The target is a T20D4.11-like domain-containing protein from Caenorhabditis, or possibly one domain of it. Its binding site is largely helical, with a few loops, and mixes many hydrophobic side chains with some polar ones.

Target sequence: MSNFYQLSIPLIFLTIVANGNNQLPGCSPKILAPQVSKCMKILKHLVELVSSTPDYKKIGNDVIKDCNAFRECSTIVKCVNNASFENIIEMLYNNCDAAEYFIKDFPKCDDKLEGLNSTSLEEWNPFKDAPINETFVELPDDQKMICKDYYGKDDCVKNHIIETCGAQEFEIFHKHQKNVVKIVGDCRLE

We begin with a 63-residue minibinder, two helices joined by a loop: EEDEEDENFEEILSLFSLAIIDYIKYMFLTGFGFFGRDDRPPLDDLFDFLERLFDELEEVLEL

The two are predicted to dock like this:
Amino acid sequence: MSNFYQLSIPLIFLTIVANGNNQLPGCSPKILAPQVSKCMKILKHLVELVSSTPDYKKIGNDVIKDCNAFRECSTIVKCVNNASFENIIEMLYNNCDAAEYFIKDFPKCDDKLEGLNSTSLEEWNPFKDAPINETFVELPDDQKMICKDYYGKDDCVKNHIIETCGAQEFEIFHKHQKNVVKIVGDCRLE
Amino acid sequence: EEDEEDENFEEILSLFSLAIIDYIKYMFLTGFGFFGRDDRPPLDDLFDFLERLFDELEEVLEL
Repeated sequence: MSNFYQLSIPLIFLTIVANGNNQLPGCSPKILAPQVSKCMKILKHLVELVSSTPDYKKIGNDVIKDCNAFRECSTIVKCVNNASFENIIEMLYNNCDAAEYFIKDFPKCDDKLEGLNSTSLEEWNPFKDAPINETFVELPDDQKMICKDYYGKDDCVKNHIIETCGAQEFEIFHKHQKNVVKIVGDCRLE
Repeated sequence: EEDEEDENFEEILSLFSLAIIDYIKYMFLTGFGFFGRDDRPPLDDLFDFLERLFDELEEVLEL
């Protein structure tokens, strides 16, 4: 049994309780439970999709469909008016925006990058240093260290994207990387 | 009665929040997949945790 499970549940529970409930009118458990159930089934299906293949191109349309369904089911659940909970829902929206960018927009650039046969692109694994076995960390960004060599030695991955696809493409790419790392990383990107 | 539903309300929100965070962590750690590589790290412990979390949430929601 990993320490991750035992520590994460108490921290999340305390955060939700500490912010209290300032529920909007008509926000009852009877209305919320079916929508939370729908959202949970969507998350379960997303886990199954992501687990089935590392190739997002194969599952991309299904991921986008599930992300849109989550945006719909989560709308009414925000009636609980709890700032910590709403931030967590926003985290998933940002994660879905990143996935949609990599599925819909980034492939044009990715096709060009694959033609380079660059060792730094082929070896790039931004998740190598990710905290796989740690609890959820809720530190403010200004208390996190800057991620070391996130884009490879001498920013090799960053420079390839800029040179091949343009600086504007890298800014969009980087924005999505920052959003994901901010949510789950113990370091921050500039 | 309906007061018991209010107590479960906070538990539902906490479990749902944890499911969201751990899904994001899971997707991030599988590597976005945009280079089409099979070099994702072993995530068996996190996958098992998510499955147990979904089971617990289903129980609280009485599905």

All structures and binding effects here are computed estimates that experiments would have to confirm. Each step edits the binder and is compared with the baseline, the best design so far.

What happens if we make Ile24→Thr and Gly31→Ser? Ile24, in the first helix, rests against target Met91, Leu92, Asn95 and Ile183, while Gly31, in the loop, has no lasting contact. The pair comes out behind in the prediction. Thr24 keeps only target Asn95 and Ile183, and Ser31 finds no partner. A smaller, more polar side chain probably covers this greasy patch less well.

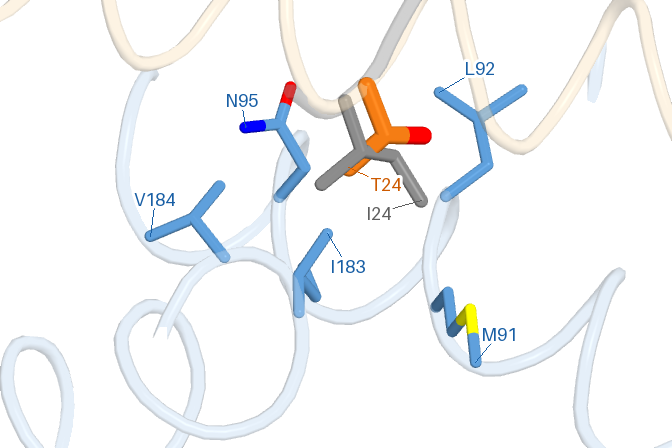
Ile24→Thr near target Met91, Leu92, Asn95 and Ile183, with the old side chain gray, the new one orange and target residues blue. Throughout, dashed lines are the polar contacts of just the one model drawn; the text goes by what most predictions agree on, which may be fewer bonds.

How about Leu13→Ala with Phe28→Asp, both in the first helix? Leu13 touches target Ile16, Val80 and Phe85, and Phe28 touches target Phe127, Val180 and Val184. The result is about level by the score, so the baseline stays. Ala13 hardly reaches the target, while Asp28 keeps both valines and hydrogen-bonds to target Asn95. That bond may offset some lost packing.

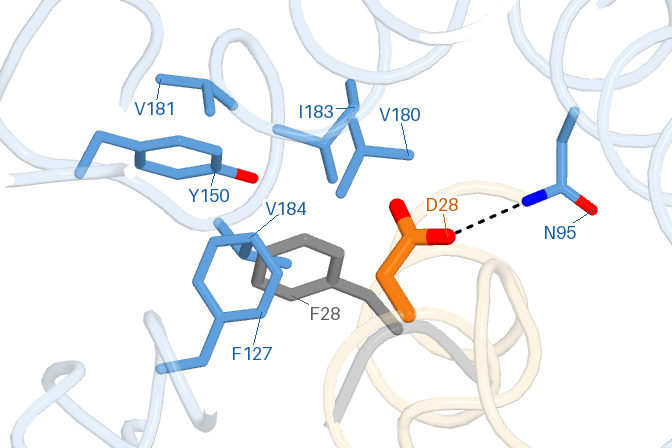
Phe28→Asp among target Asn95, Phe127, Val180 and Val184.

What would you expect from Tyr26→Ser and Arg37→Ala? From the first helix, Tyr26 covers target Val47, Val50 and Ser51, hydrogen-bonding to the last. In the loop, Arg37 hydrogen-bonds to the backbone of target Glu122 and Trp124. This variant is expected to be a weaker binder. Ser26 reaches only target Val47, and Ala37 lies against target Asn125. Both positions lose their hydrogen bonds, so either could be responsible.

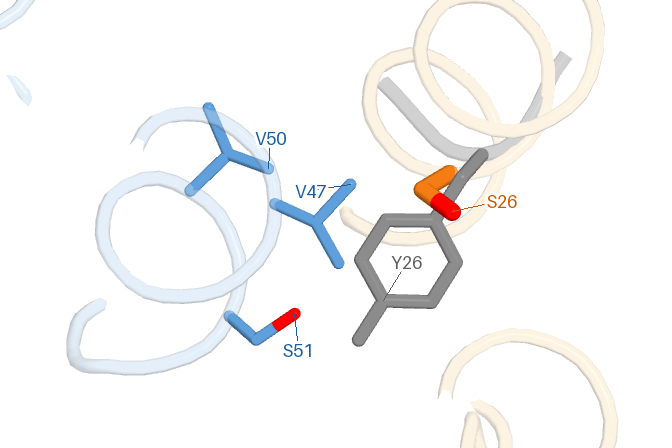
Tyr26→Ser beside target Val47, Val50 and Ser51.

Where do Glu10→Arg and Tyr23→Trp, both in the first helix, take us? Glu10 grazes target Phe13, Val17 and Asn21, while Tyr23 sits among target Leu43, Leu46, Val47 and Leu92. The design is inferior by the score. Arg10 meets target Val17 and Trp23 keeps the tyrosine's partners, so local contacts offer little explanation. Farther off, binder Phe34 leaves target Phe106 and Phe173, which may contribute.

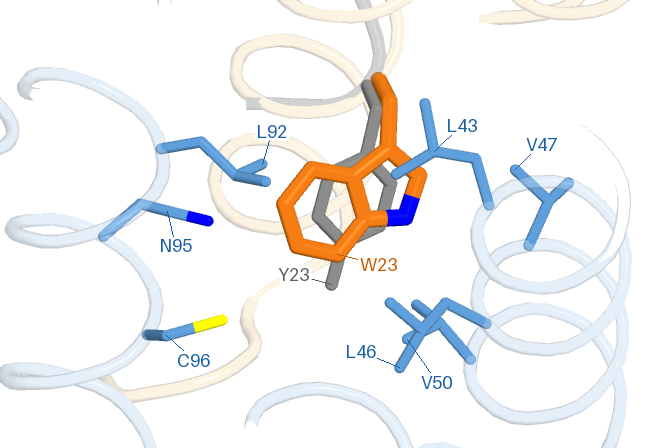
Tyr23→Trp among target Leu43, Leu46, Val47 and Leu92.

What if we edit both helices, with Asp22→Leu in the first and Phe54→Tyr in the second? Asp22 has no regular partner, whereas Phe54 lies across target Met40, Leu43, Lys44 and Val47. Together they are predicted to destabilize the complex. Leu22 picks up target Tyr5 and Phe136, but Tyr54 touches only target Met40 and Lys41. Its hydroxyl may steer the ring out of a hydrophobic seat.

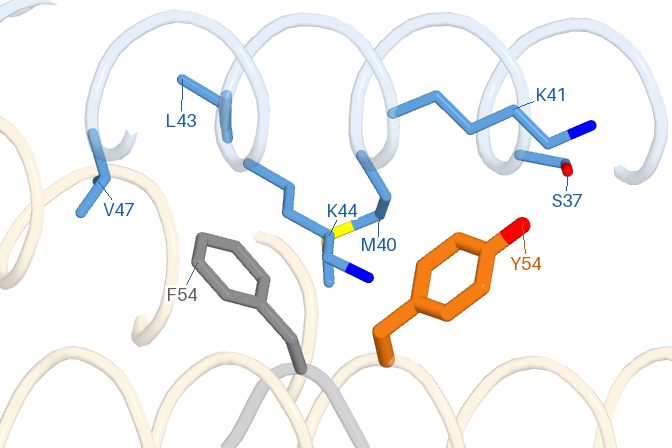
Phe54→Tyr near target Met40, Lys41, Leu43 and Val47.

How do Asp38→Ala and Leu57→His fare? Asp38, in the loop, brushes target Pro54, and Leu57, in the second helix, leans on target Met40. This design comes out ahead in the prediction, and both edits enter the baseline. Ala38 meets target Asn125, and His57 spans target Ser37 and Met40. A polar ring plausibly suits that mixed surface, and shedding a charge may help the acidic loop settle, but we cannot separate the two effects.

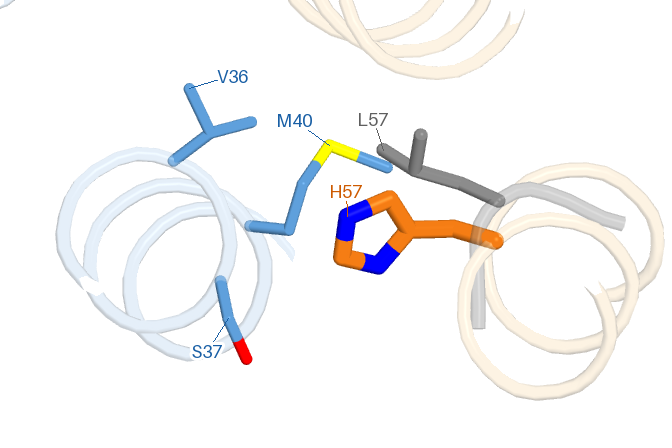
Leu57→His beside target Val36, Ser37 and Met40.

What do two added rings do, Leu13→Tyr and Leu61→Phe? Leu13 now touches target Ile16 and Phe85, and Leu61, late in the second helix, just reaches target Ser37. We get a design expected to be a much weaker binder. Tyr13 contacts target Leu32, Val80 and Phe85, and Phe61 contacts target Val36, Ser37 and Met40, with a backbone hydrogen bond to the serine. However, binder Phe16 loses target Val36 and binder Ile20 loses target Ile89, suggesting that the bulk disturbs existing packing.

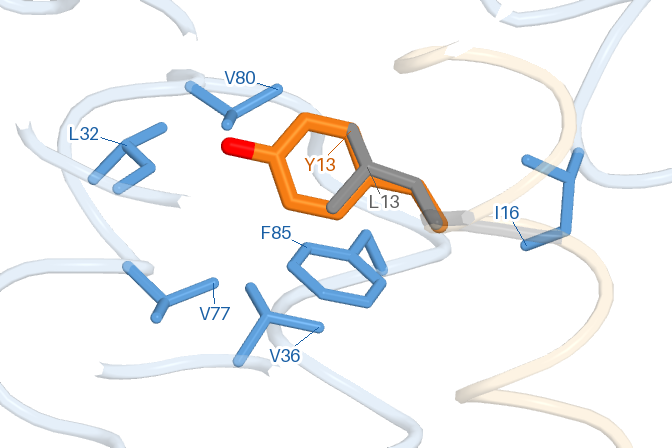
Leu13→Tyr among target Ile16, Leu32, Val80 and Phe85.

And two tryptophans, Leu18→Trp and Phe32→Trp? Leu18, in the first helix, touches target Ile9. Phe32 reaches from the loop to target Tyr56, Ile59, Val63, Ala99 and Ile103. By the score, the pair is far inferior. Trp18 spreads over target Tyr5, Ser8, Ile9 and Pro10, while Trp32 gains target Val50 but loses Val63 and Ala99. The larger ring may not enter as deeply, though Trp18 could share the blame.

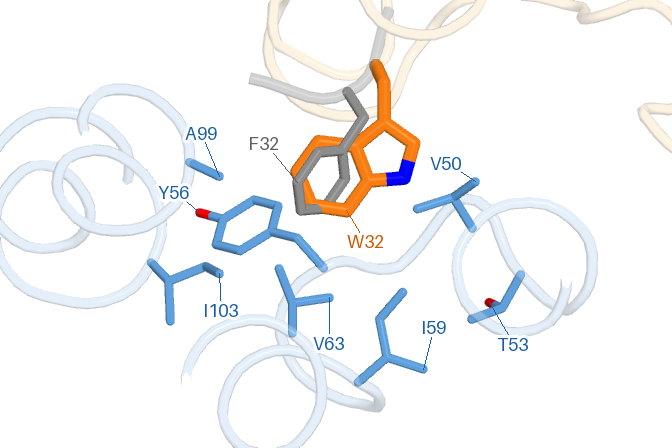
Phe32→Trp near target Tyr56, Ile59, Val63, Ala99 and Ile103.

What is your guess for Ile20→Phe with Phe28→Tyr? Ile20, in the first helix, nestles against target Phe70, Ile88 and Ile89, and Phe28 still meets target Phe127, Val180 and Val184. The variant falls far behind in the prediction. It cannot be placed reliably on the target, so we have no new contacts to read. Crowding at binder position 20 is plausible, but remains a guess.

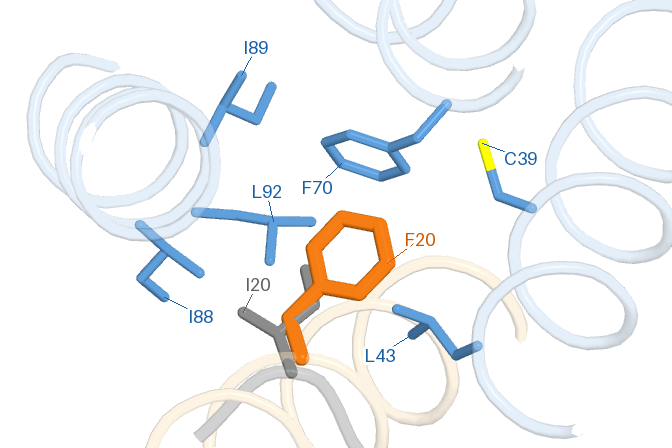
Ile20→Phe with target Phe70, Ile88, Ile89 and Leu92.

What follows from Phe35→Tyr and Phe54→Gln? Phe35, in the loop, lies among target Phe106, Trp124 and Phe173, and Phe54 covers target Met40, Leu43, Lys44 and Val47. The edits are predicted to destabilize the complex. The binder shifts, with Tyr35 keeping target Trp124 and hydrogen-bonding to target Asp110, and Gln54 keeping target Met40 and hydrogen-bonding to target Lys44. These bonds apparently fail to repay the lost hydrophobic packing.

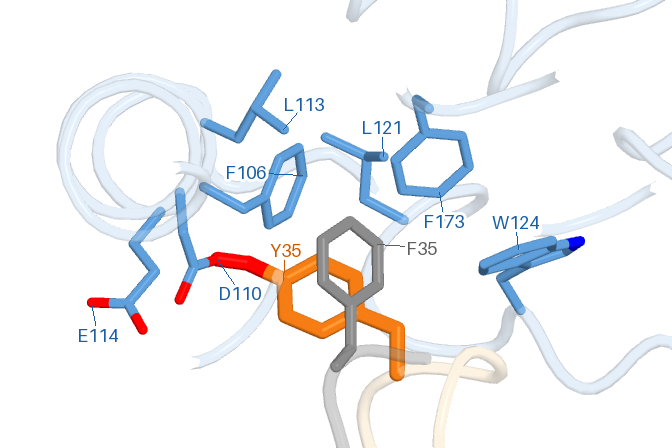
Phe35→Tyr among target Phe106, Asp110, Trp124 and Phe173.

How does the interface take Tyr26→Gln and Arg37→Lys? In this baseline, Tyr26 rests on target Val47, Val50 and Ser51, and Arg37 only skims target Glu122 and Trp124. A much weaker binder is expected. Gln26 touches target Val47 and hydrogen-bonds to target Ser51, Lys37 makes a backbone hydrogen bond to target Asn125, and the binder moves, its Phe16 leaving target Met40 and Leu43. As in the third step, the missing ring may matter, although Arg37 changes both times.

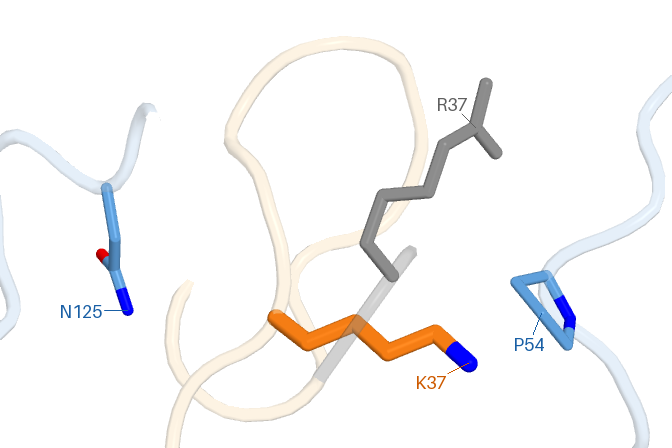
Arg37→Lys near target Pro54 and Asn125, with the old binder superimposed on the new pose.

What about two histidines in the loop, Phe34→His and Asp39→His? Phe34 contacts target Trp124, Gln177 and Val180, and Asp39 lightly touches target Asn125. This pair is inferior by the score. His34 sits against target Trp124 and Pro126, and His39 has no stable partner. The more polar ring may anchor the loop less well, and binder Phe16 also loses target Val36 and Phe85.

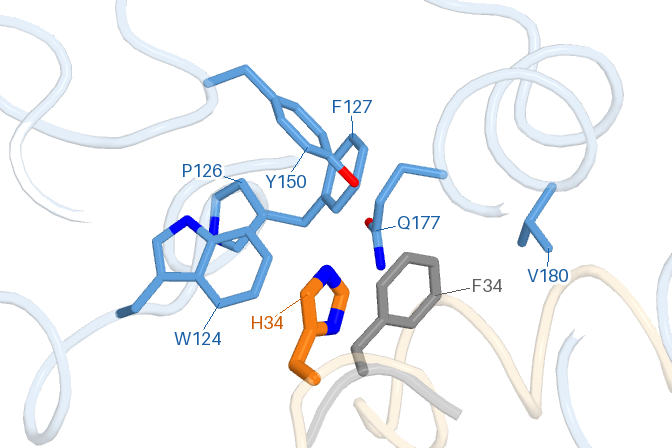
Phe34→His near target Trp124, Pro126, Gln177 and Val180.

Which way do Asp22→Met and Phe49→Met go? Asp22 still lacks a regular partner, and Phe49, in the second helix, rests on target Tyr5. The prediction is essentially unchanged, and we keep the baseline. Met22 makes no lasting contact, while Met49 touches target Phe4 and Tyr5. A flexible hydrophobic chain seems able to stand in for this ring.

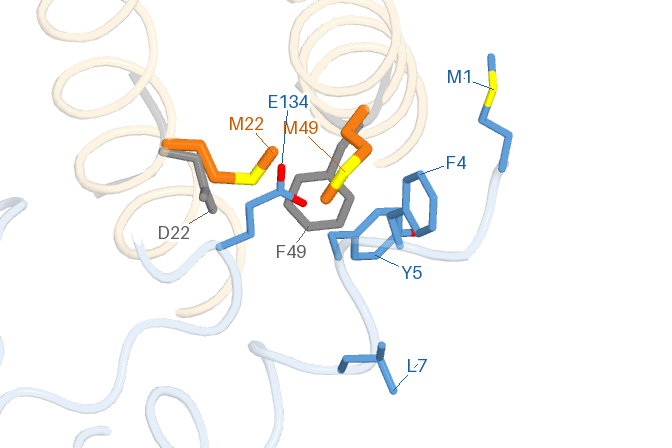
Phe49→Met and Asp22→Met with target Phe4, Tyr5 and Glu134.

What comes of Phe35→Gly with Phe49→Gln? The first ring contacts target Phe106, Trp124 and Phe173, and the second target Tyr5. The combination is predicted to destabilize the complex greatly. Gly35 holds no steady contact, Gln49 stays on target Tyr5, and binder Tyr23 loses target Val47. Giving up hydrophobic surface in two places may be the cost, with neither edit's share known.

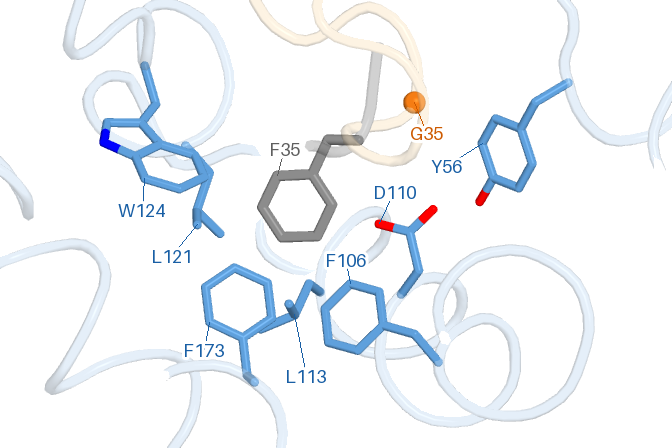
Phe35→Gly beside target Phe106, Trp124 and Phe173.

And if Phe35→Gly is paired with Phe28→Trp? Phe35 starts in the same aromatic cluster, and Phe28 against target Phe127, Val180 and Val184. This design is superior by the score, and both edits join the baseline. Trp28 keeps the valines, adds target Ala98, Ala99 and Phe102, and hydrogen-bonds to target Asn95. Gly35 merely grazes target Asp110, while binder Leu29 gains target Phe127 and Val184. The indole, with its broad face and hydrogen-bond donor, suits this pocket chemically, although no variant tests it alone.

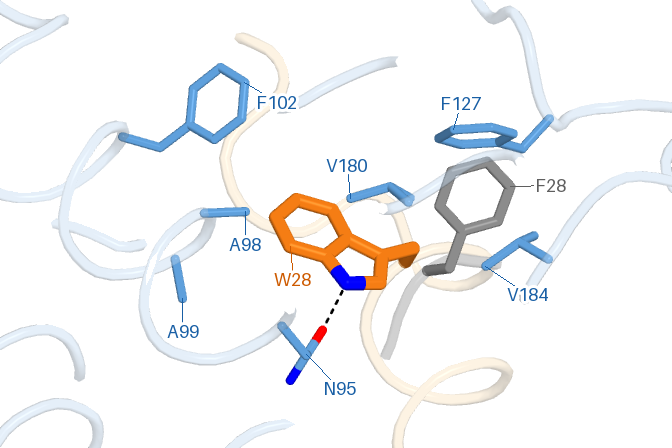
Phe28→Trp among target Asn95, Ala98, Ala99, Phe102, Val180 and Val184.

How would you judge Leu13→Met and Leu29→Asn, both in the first helix? Leu13 now touches target Phe85, and Leu29 lies against target Phe127, Ile132 and Val184. The prediction puts this variant far behind. Met13 keeps target Phe85 and adds Val36, but Asn29 retains only a faint contact with target Phe127. A polar amide is probably a poor match for that hydrophobic patch, though the methionine may contribute too.

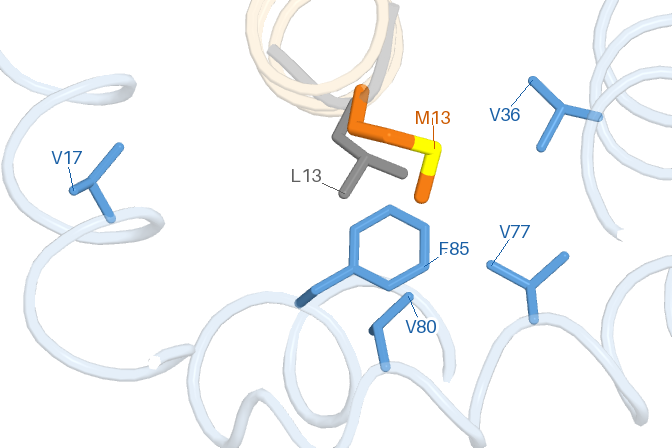
Leu13→Met near target Val36, Val80 and Phe85.

The best design overall carries Phe28→Trp, Phe35→Gly, Asp38→Ala and Leu57→His. It is far superior to the start by the score, and its interface is predicted with confidence.

Final sequence: EEDEEDENFEEILSLFSLAIIDYIKYMWLTGFGFGGRADRPPLDDLFDFLERLFDEHEEVLEL

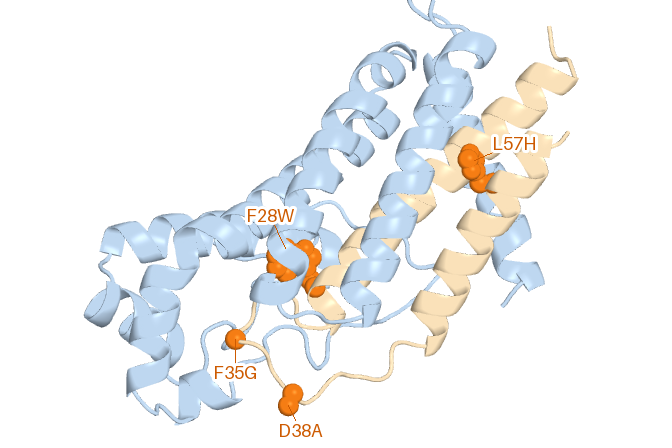
The final complex, with the target pale blue, the binder pale orange and side chains that differ from the start as orange spheres.

So what does this target want? The predictions favor a long hydrophobic face on the binder's first helix. Phe16, Ile20, Tyr23 and Ile24 carry its center, against a target surface that includes Leu43, Phe70, Ile88 and Leu92. Farther along, they favor an aromatic Tyr26, an aliphatic Leu29 and, at position 28, a large ring that can also hydrogen-bond to target Asn95. The binder's loop does best with phenylalanines at 32 and 34, and accepts small residues at 35 and 38 in the final combination. On the second helix, the preferences are a hydrophobic side chain at 49, phenylalanine at 54 and histidine at 57, beside target Ser37 and Met40.

The predictions disfavor designs with more polar residues at binder positions 24, 29, 34 or 54, no ring at 26, or extra bulk at 13, 20, 23 or 32. Because the edits come in pairs, each preference is an inference. Across the steps, a new hydrogen bond looks most useful when the hydrophobic packing around it is kept or extended.